Substitutions in an antibody Fv against a DUF7673 domain-containing protein

The surface this Fv covers on its target, a DUF7673 domain-containing protein, is made of two helical stretches and their adjoining loops, with both nonpolar and charged side chains. All structures here are computed, and every verdict on binding is a prediction drawn from a modelled interface rather than a measurement.

The target sequence: MPEDQLKNTLDELFQYQTERPAIRKAGIDALVRLVPVALRDTGQSGVVARFLLGLYNGPAHPFDLTELRRLDVGLFDDFIAVLRLDNTPEQEVHTYLPNGDAIWQELRGNWA

The starting Fv: VH: EVKLHQSGAELVNPGASVKISCKAPGYSRNNKKYEWVKQRPGHGLEWIGEIKAKKGETNYNEKFKDKATFTADTSSNTAYMQLSSLTSDDSAVYYCAKRRLRYWGQGTTVTVSS VL: DIELTQSPSSMYASLGERVTITCKASQDRPLPINWFQQKPGKSPKTLIYHTFFLEDGVPSRFSGSGSGQDYSLIISSLEFEDMGIYYCLQHGVLPKTFGGGTKLELK

Here is the predicted structure of the unmutated complex.
Amino acid sequence: MPEDQLKNTLDELFQYQTERPAIRKAGIDALVRLVPVALRDTGQSGVVARFLLGLYNGPAHPFDLTELRRLDVGLFDDFIAVLRLDNTPEQEVHTYLPNGDAIWQELRGNWA
Amino acid sequence: EVKLHQSGAELVNPGASVKISCKAPGYSRNNKKYEWVKQRPGHGLEWIGEIKAKKGETNYNEKFKDKATFTADTSSNTAYMQLSSLTSDDSAVYYCAKRRLRYWGQGTTVTVSS
Amino acid sequence: DIELTQSPSSMYASLGERVTITCKASQDRPLPINWFQQKPGKSPKTLIYHTFFLEDGVPSRFSGSGSGQDYSLIISSLEFEDMGIYYCLQHGVLPKTFGGGTKLELK
Repeated sequence: MPEDQLKNTLDELFQYQTERPAIRKAGIDALVRLVPVALRDTGQSGVVARFLLGLYNGPAHPFDLTELRRLDVGLFDDFIAVLRLDNTPEQEVHTYLPNGDAIWQELRGNWA
Repeated sequence: EVKLHQSGAELVNPGASVKISCKAPGYSRNNKKYEWVKQRPGHGLEWIGEIKAKKGETNYNEKFKDKATFTADTSSNTAYMQLSSLTSDDSAVYYCAKRRLRYWGQGTTVTVSS
Repeated sequence: DIELTQSPSSMYASLGERVTITCKASQDRPLPINWFQQKPGKSPKTLIYHTFFLEDGVPSRFSGSGSGQDYSLIISSLEFEDMGIYYCLQHGVLPKTFGGGTKLELK
């Protein structure tokens, strides 16, 4: 009897609809914090920039997971929030921000 | 914070050329592109163009295409702008900048004598 | 070329006053706008980049806003050190272009 499978599917759809606005807000807020870091010239700037570029175009910008060890806890949490947002992509990562095209163009110019 | 150091003031004759240097600090995490800006009283700020130092690729504002020539030396972290066939209209303060004009050099005053 | 029209070209304001300087683009499209402050004899100092982001070391009384054709630099409470000339720049379309400047003077 597929009633349990149907109920589980509907619960998942309801849960997605309920949680999605919070996930989107947290992910966009994290992007707003990460962009200034990526546009600085610090040791963590490169790690953040390569992460953002990887989300934009993974084949062109592979990300070394061991670089996560270099992040402060706050930056690591921001990475996770962005990954939750992008895991079920509604739009390309750079399009969540005003002027995202210009920001990612600058990231490519600085780090690619 | 990036500190850009430009070469000193120039007093030159009409028709001559001048070459301005712009030195970036030795660290190079993302030190690829130099930009140049002209400032005259009454004319505000004008973007002259840019050079990507490693590849030598340039983009010139059409207004300056026959006036300015960019070069760069990656081994010394220095970019150069040559201004040719100088006239009184070229008397100005010239700035180098990096990071989409976020970091600016101190400026180089070029005075073309009459 | 994209023209940026700054308003006003000059203004007087009192200490503690909220100041708004505007930059209007000739085309209705999203533009990355930088804002600069320039003191006499000094090079420009970046205040705002990519329209919204405050440059490191710039006081939080400065902010940027806008979209499409209309962009603003806001000083929430004017201080004496804020006197100078302010410029906007768009760097989304080549050639990059500056606004004409706004001279801010103390009343």

Numbering runs sequentially along each chain, without an antibody numbering scheme. Antibody residues are marked VH or VL, and unmarked residues belong to the target. Each variant is built on and compared with the template, the best design so far, which is initially the starting Fv.

What happens with VH Arg100Asn and VL Pro32Leu/Phe52Val? The variant comes out far behind in the prediction, and the template stays. Originally, VH Arg100 in CDR-H3 lies against Glu106, VL Pro32 in CDR-L1 against Asn99 and Ala102, and VL Phe52 in CDR-L2 against Pro98. The variant cannot be placed reliably on the target, so its contacts are unknown. Three contact residues change together, and none can be singled out.

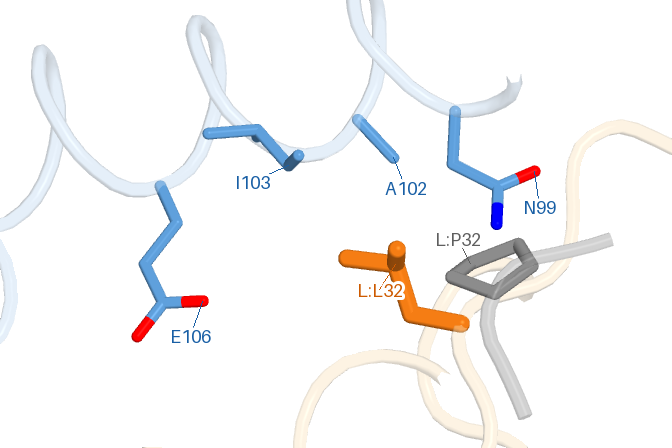
VL Pro32Leu is shown near Asn99, Ala102, Ile103 and Glu106, with the old side chain gray, the new one orange and target residues blue. In every panel, a dashed line is a polar contact in that particular model; a bond that most other predictions lack is treated as absent in the text.

How does VH Tyr27Trp with VL Tyr49Arg/Asp56Gln compare? It ranks lower and is set aside. Framework residue VL Tyr49 rests on Leu39, whereas arginine there pairs with Glu106. VL Gln56 still touches Arg40 but lacks the charge for aspartate's salt bridge. VH Trp27 has no lasting contact, where tyrosine grazed Asp41. VH Arg102 and VH Tyr103 gain bonds to Asp41, but VH Arg29 leaves Asp41 and Trp111, and VH Arg99 loses its hydrogen bond to the Leu39 backbone. The new polar contacts apparently do not repay these losses.

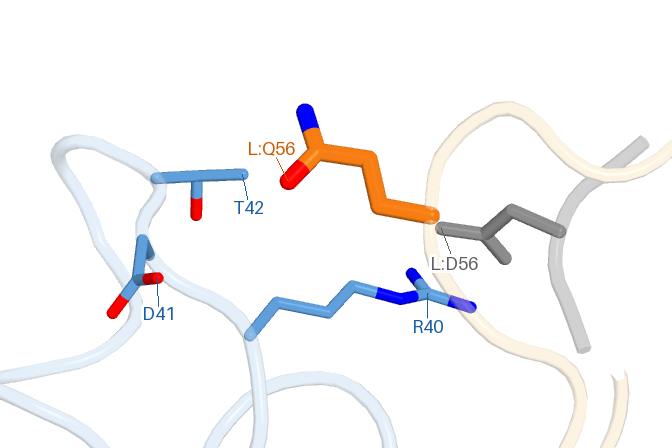
VL Asp56Gln is shown with Arg40, Asp41 and Thr42.

What does VH Asn30Gly do on its own? It is predicted to boost binding, and this variant becomes the template. The CDR-H1 asparagine only brushes Asp41 and Asn110, and glycine is just as lightly engaged with Gly109, Asn110 and Trp111. These contacts do not explain the gain. Glycine, which has no side chain and allows unusual backbone angles, may let the loop settle more comfortably.

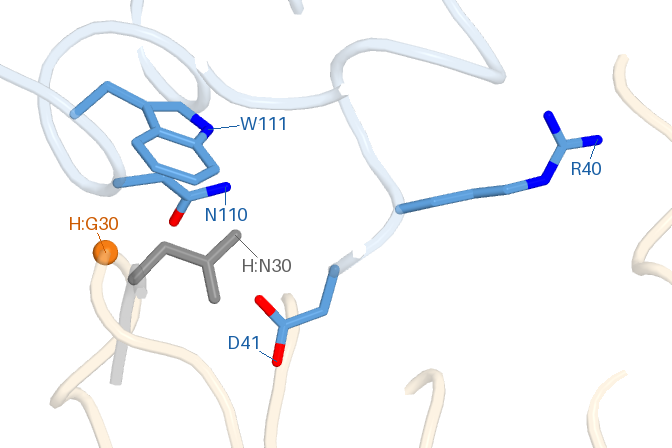
VH Asn30Gly is shown with Arg40, Asp41, Asn110 and Trp111.

Where does VH Tyr27Phe with VL Leu31Val/Pro32Gly rank? Far lower, so it is dropped. In the template, VH Tyr27 and VL Leu31 only skim Asp41 and Asn99, respectively, while VL Pro32 sits against Ala102. No dependable binding arrangement emerges for the variant. Exchanging rigid proline for flexible glycine could remove that packing and loosen CDR-L1, although the other substitutions may contribute.

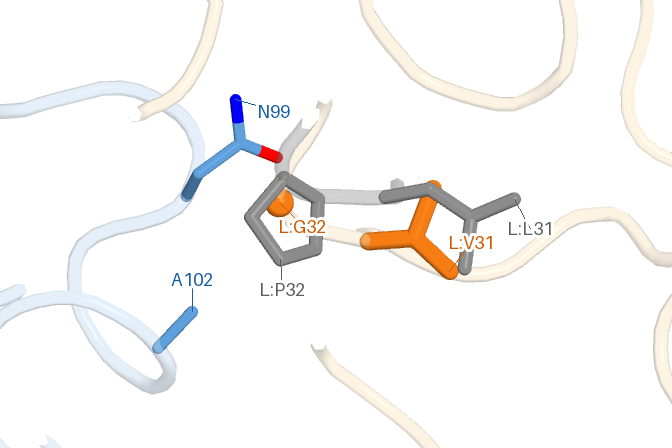
VL Leu31Val/Pro32Gly is shown with Asn99 and Ala102.

What is the effect of VH Lys52Arg? The prediction hardly moves, and the template is kept. The CDR-H2 lysine makes no persistent contact, while the longer arginine donates a hydrogen bond to the Gly109 backbone. Such a bond may do little more than replace one to water.

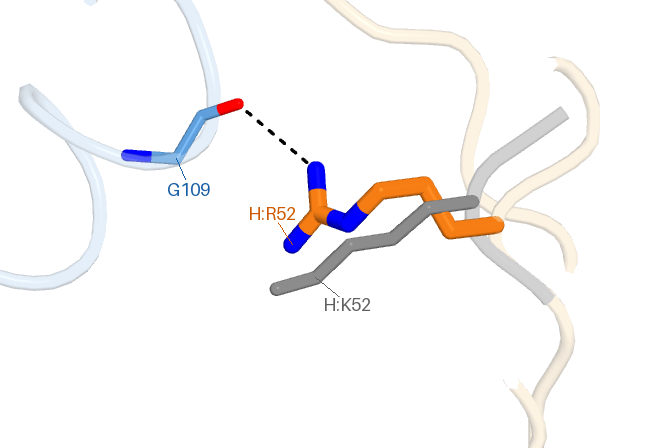
VH Lys52Arg is shown beside Gly109.

How does VH Arg29Lys with VL Pro32His/Phe53Ile fare? The modelled interaction gets much weaker, and the variant is discarded. Its position on the target is too uncertain to read contacts from. In the template, VH Arg29 just reaches Asp41, VL Pro32 meets Ala102, and VL Phe53 covers Val32, Val35 and Pro36. Isoleucine may cover that nonpolar patch less well than a broad ring does, but the proline is also replaced again, so the cause is unresolved.

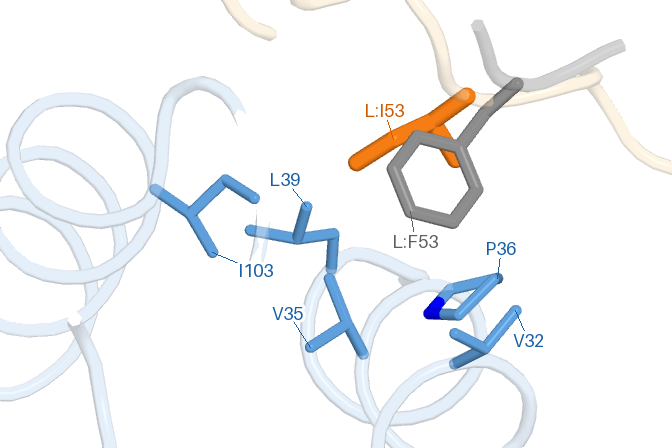
VL Phe53Ile is shown with Val32, Val35, Pro36, Leu39 and Ile103.

And VH Tyr34Arg? It ranks level with the template and is not adopted. Neither side chain at this CDR-H1 position holds a contact with the target, which probably explains why swapping a ring for a positive charge matters so little.

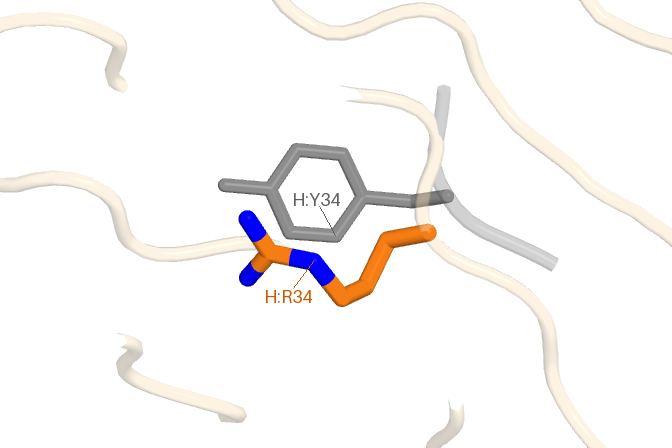
VH Tyr34Arg is shown, with no target residue close enough to draw.

What follows from VH Asn31Tyr/Arg99His with VL Tyr49Pro? These substitutions are predicted to diminish binding sharply, and none is kept. The template has VH Asn31 at the edge of Asn110, VH Arg99 in a salt bridge with Asp41, and VL Tyr49 on Leu39. The variant yields no trustworthy complex. Histidine is shorter than arginine and mostly uncharged, while proline removes the ring facing Leu39 and may distort the framework. Either could matter, as could the bulkier VH Tyr31.

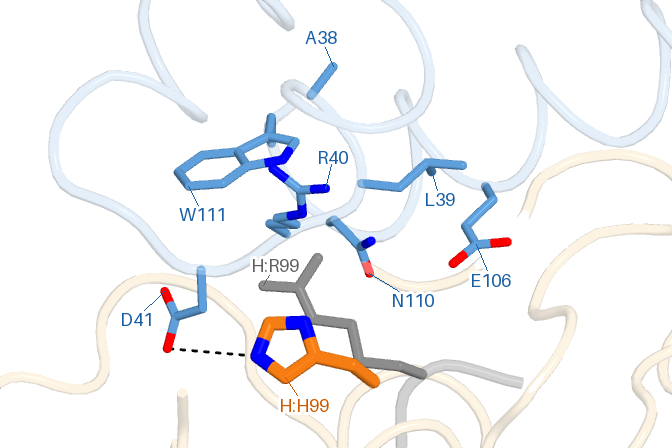
VH Arg99His is shown with nearby residues including Leu39, Asp41, Glu106 and Asn110.

What about VL Val93Ala? Predicted binding is essentially unchanged, so the template stands. This CDR-L3 position has no stable contact as valine or alanine, so trimming it takes nothing obvious from the interface.

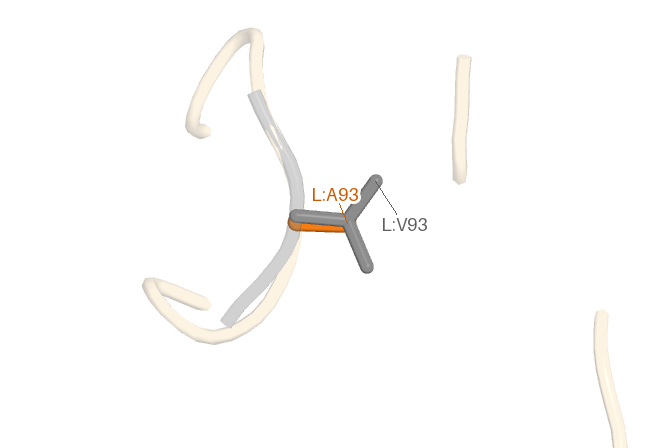
VL Val93Ala is shown, with no target residue within drawing range.

How does VH Arg100Tyr rank? About the same as the template, which remains in place. Tyrosine lies against Glu106 just as arginine does. Arginine's positive charge therefore seems dispensable here, despite its acidic neighbour.

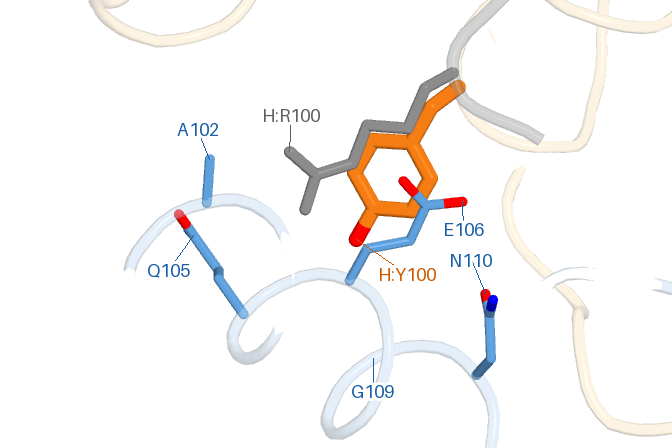
VH Arg100Tyr is shown with Ala102, Gln105, Glu106, Gly109 and Asn110.

What comes of VH Gly30Asn/Arg99Asn with VL Leu31Ser? The variant falls well behind in the prediction and is left aside. The Asp41 salt bridge of VH Arg99 disappears, and the short asparagine only grazes Leu39, Glu106 and Asn110. VL Ser31, like leucine, skims Asn99. VH Asn30 touches more than glycine did, bonding to Asp41 through its backbone and lying against Asn110 and Trp111, and VH Arg100 gains a salt bridge to Glu106. Even so, undoing the helpful glycine and leaving VH position 99 without a firm partner plausibly cost more.

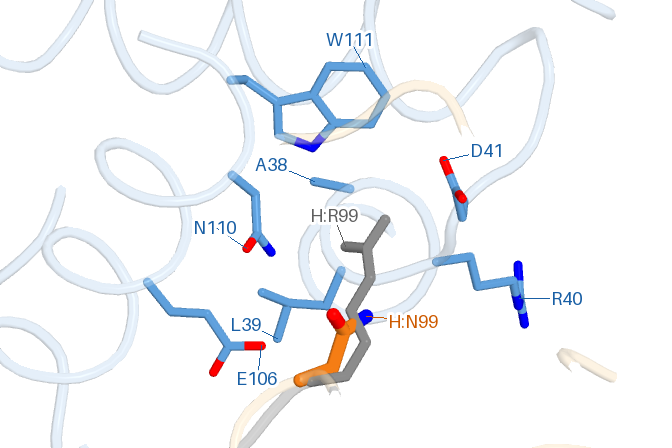
VH Arg99Asn is shown with nearby residues including Leu39, Asp41, Glu106 and Asn110.

How does VH Lys32Ile/Arg99Gln/Arg100Asn perform? It comes out ahead in the prediction and becomes the template. VH Gln99 trades the Asp41 salt bridge for a hydrogen bond to the Leu39 backbone, perhaps because glutamine reaches one carbon further than asparagine. VH Asn100 hydrogen-bonds to Glu106, where arginine merely packed. VH position 32 has no regular contact before or after, yet its loop engages more closely: the VH Gly30 backbone bonds to Asp41, and VH Asn31 bonds to the backbones of Gly109 and Asn110. Neutral hydrogen bonds seem able to replace charge here, though the credit belongs to the set. VH Asn100 also appeared in the first variant, which points suspicion there toward the VL substitutions.

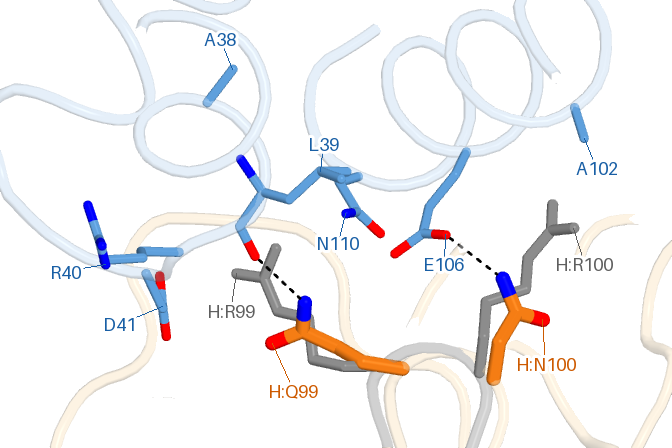
VH Arg99Gln/Arg100Asn is shown with nearby residues including Leu39, Asp41, Glu106 and Asn110.

What does VL Lys96Arg change? The modelled interaction holds steady, and the substitution is not retained. Neither basic side chain engages the target from this CDR-L3 position. The backbone bond from VH Gly30 to Asp41 drops out without evident cost.

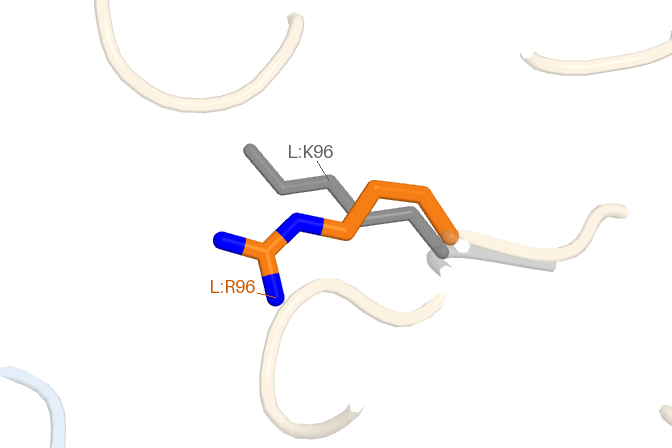
VL Lys96Arg is shown, with no target residue near enough to appear.

Where does VH Gly30Asn/Asn100Phe with VL Pro32Leu land? It ranks far lower, and the template stays. With no convincing placement of the variant, only the former contacts are known: VH Gly30 with Asp41, VH Asn100 with Glu106, and VL Pro32 with Ala102. Phenylalanine's ring cannot supply the hydrogen bond to Glu106, and the glycine is reversed again. Every variant lacking VL Pro32 has also lacked a reliable complex, suggesting that proline holds CDR-L1 in shape, though it is never replaced alone.

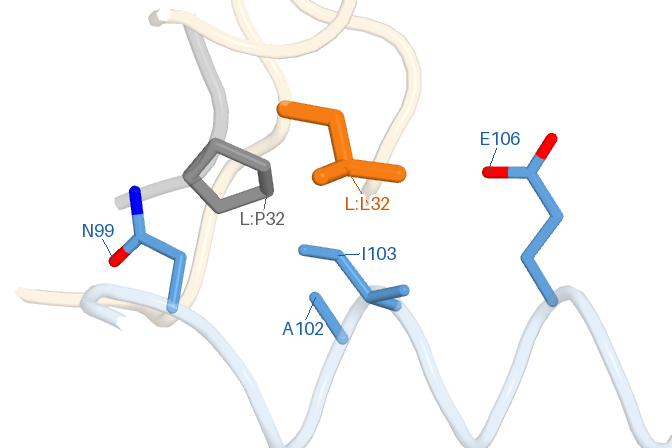
VL Pro32Leu is shown with Asn99, Ala102, Ile103 and Glu106.

What results from VH Asn100Tyr with VL Phe52Tyr/Asp56Trp? The modelled interaction gets weaker, so the variant is passed over. VL Tyr52 keeps phenylalanine's contact with Pro98. VH Tyr100 and VL Trp56 still touch Glu106 and Arg40, respectively, but without the hydrogen bond and salt bridge, and VH Gly30 loses its bond to Asp41. Tyrosine matched arginine at VH position 100, but neither made asparagine's hydrogen bond. Bulk seems a poor replacement for polar pairing with these charged residues.

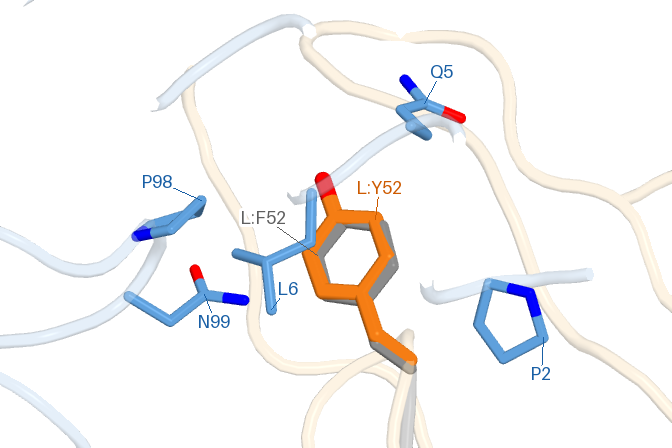
VL Phe52Tyr is shown with Pro2, Gln5, Leu6, Pro98 and Asn99, with the old binder laid onto the new pose.

What is the outcome of VH Lys52Arg/Ala53Ile with VL Val93Ala? The variant ranks higher and becomes the template. Where lysine had no lasting contact, VH Arg52 lies against Gly109 and hydrogen-bonds to its backbone and to Asn110. VH position 53 and VL position 93 remain uninvolved. VH Ile32 gains contact with Asp41, while VH Ser28 loses a bond to Asp41 and VH Asn31 gives up its Gly109 bond and its packing against Asn110. VH Lys52Arg and VL Val93Ala were each neutral alone on an earlier template, so VH Ile53 or the intervening substitutions may help position the arginine. No variant separates these possibilities.

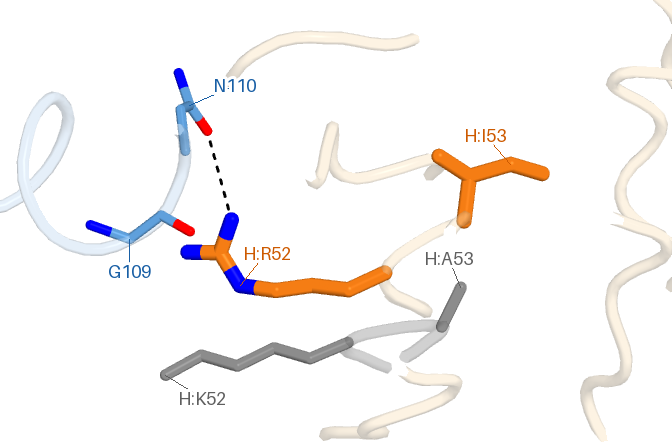
VH Lys52Arg/Ala53Ile is shown with Gly109 and Asn110.

This variant is the best overall. It carries VH Asn30Gly/Lys32Ile/Lys52Arg/Ala53Ile/Arg99Gln/Arg100Asn and VL Val93Ala, ranks far above the starting Fv, and has a confidently predicted interface.

Its sequence: VH: EVKLHQSGAELVNPGASVKISCKAPGYSRGNIKYEWVKQRPGHGLEWIGEIRIKKGETNYNEKFKDKATFTADTSSNTAYMQLSSLTSDDSAVYYCAKQNLRYWGQGTTVTVSS VL: DIELTQSPSSMYASLGERVTITCKASQDRPLPINWFQQKPGKSPKTLIYHTFFLEDGVPSRFSGSGSGQDYSLIISSLEFEDMGIYYCLQHGALPKTFGGGTKLELK

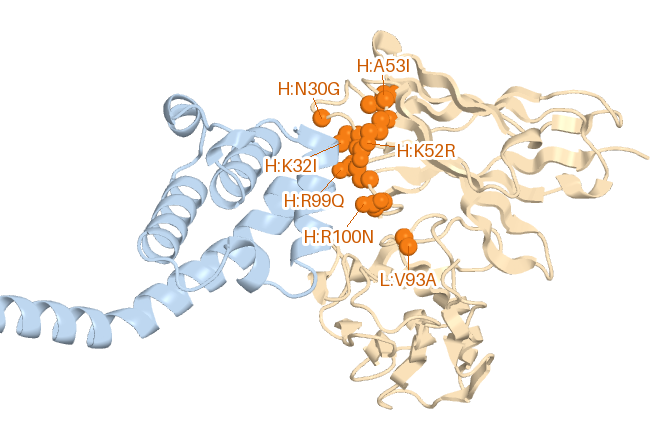
The final complex is shown with the target pale blue, the binder pale orange and the side chains that differ from the start as orange spheres.

For the target's nonpolar surface, the predictions favor keeping the VL rings: VL Tyr49 on Leu39, VL Phe53 on Val35 and Pro36, VL Phe52 on Pro98, and VL Pro32 on Ala102. They favor an acidic VL Asp56 opposite Arg40. VL His50, which packs against Ala102 and Ile103 and bonds to Glu106, and VL Thr51, which bonds to Asn99, also carry the interface but are never varied.

In VH, the predictions favor well-placed hydrogen bond donors: VH Gln99 and VH Arg102 for the Leu39 backbone, VH Asn100 for Glu106, and VH Arg52 for Gly109 and Asn110. Glycine is preferred over asparagine at VH position 30, in a loop whose backbone meets Asp41 and Asn110. They argue against replacing VL Pro32 or VL Tyr49, removing the charge of VL Asp56, placing asparagine or histidine at VH position 99, and exchanging VH Asn100 for an aromatic residue, although each of these warnings rests on variants with several substitutions.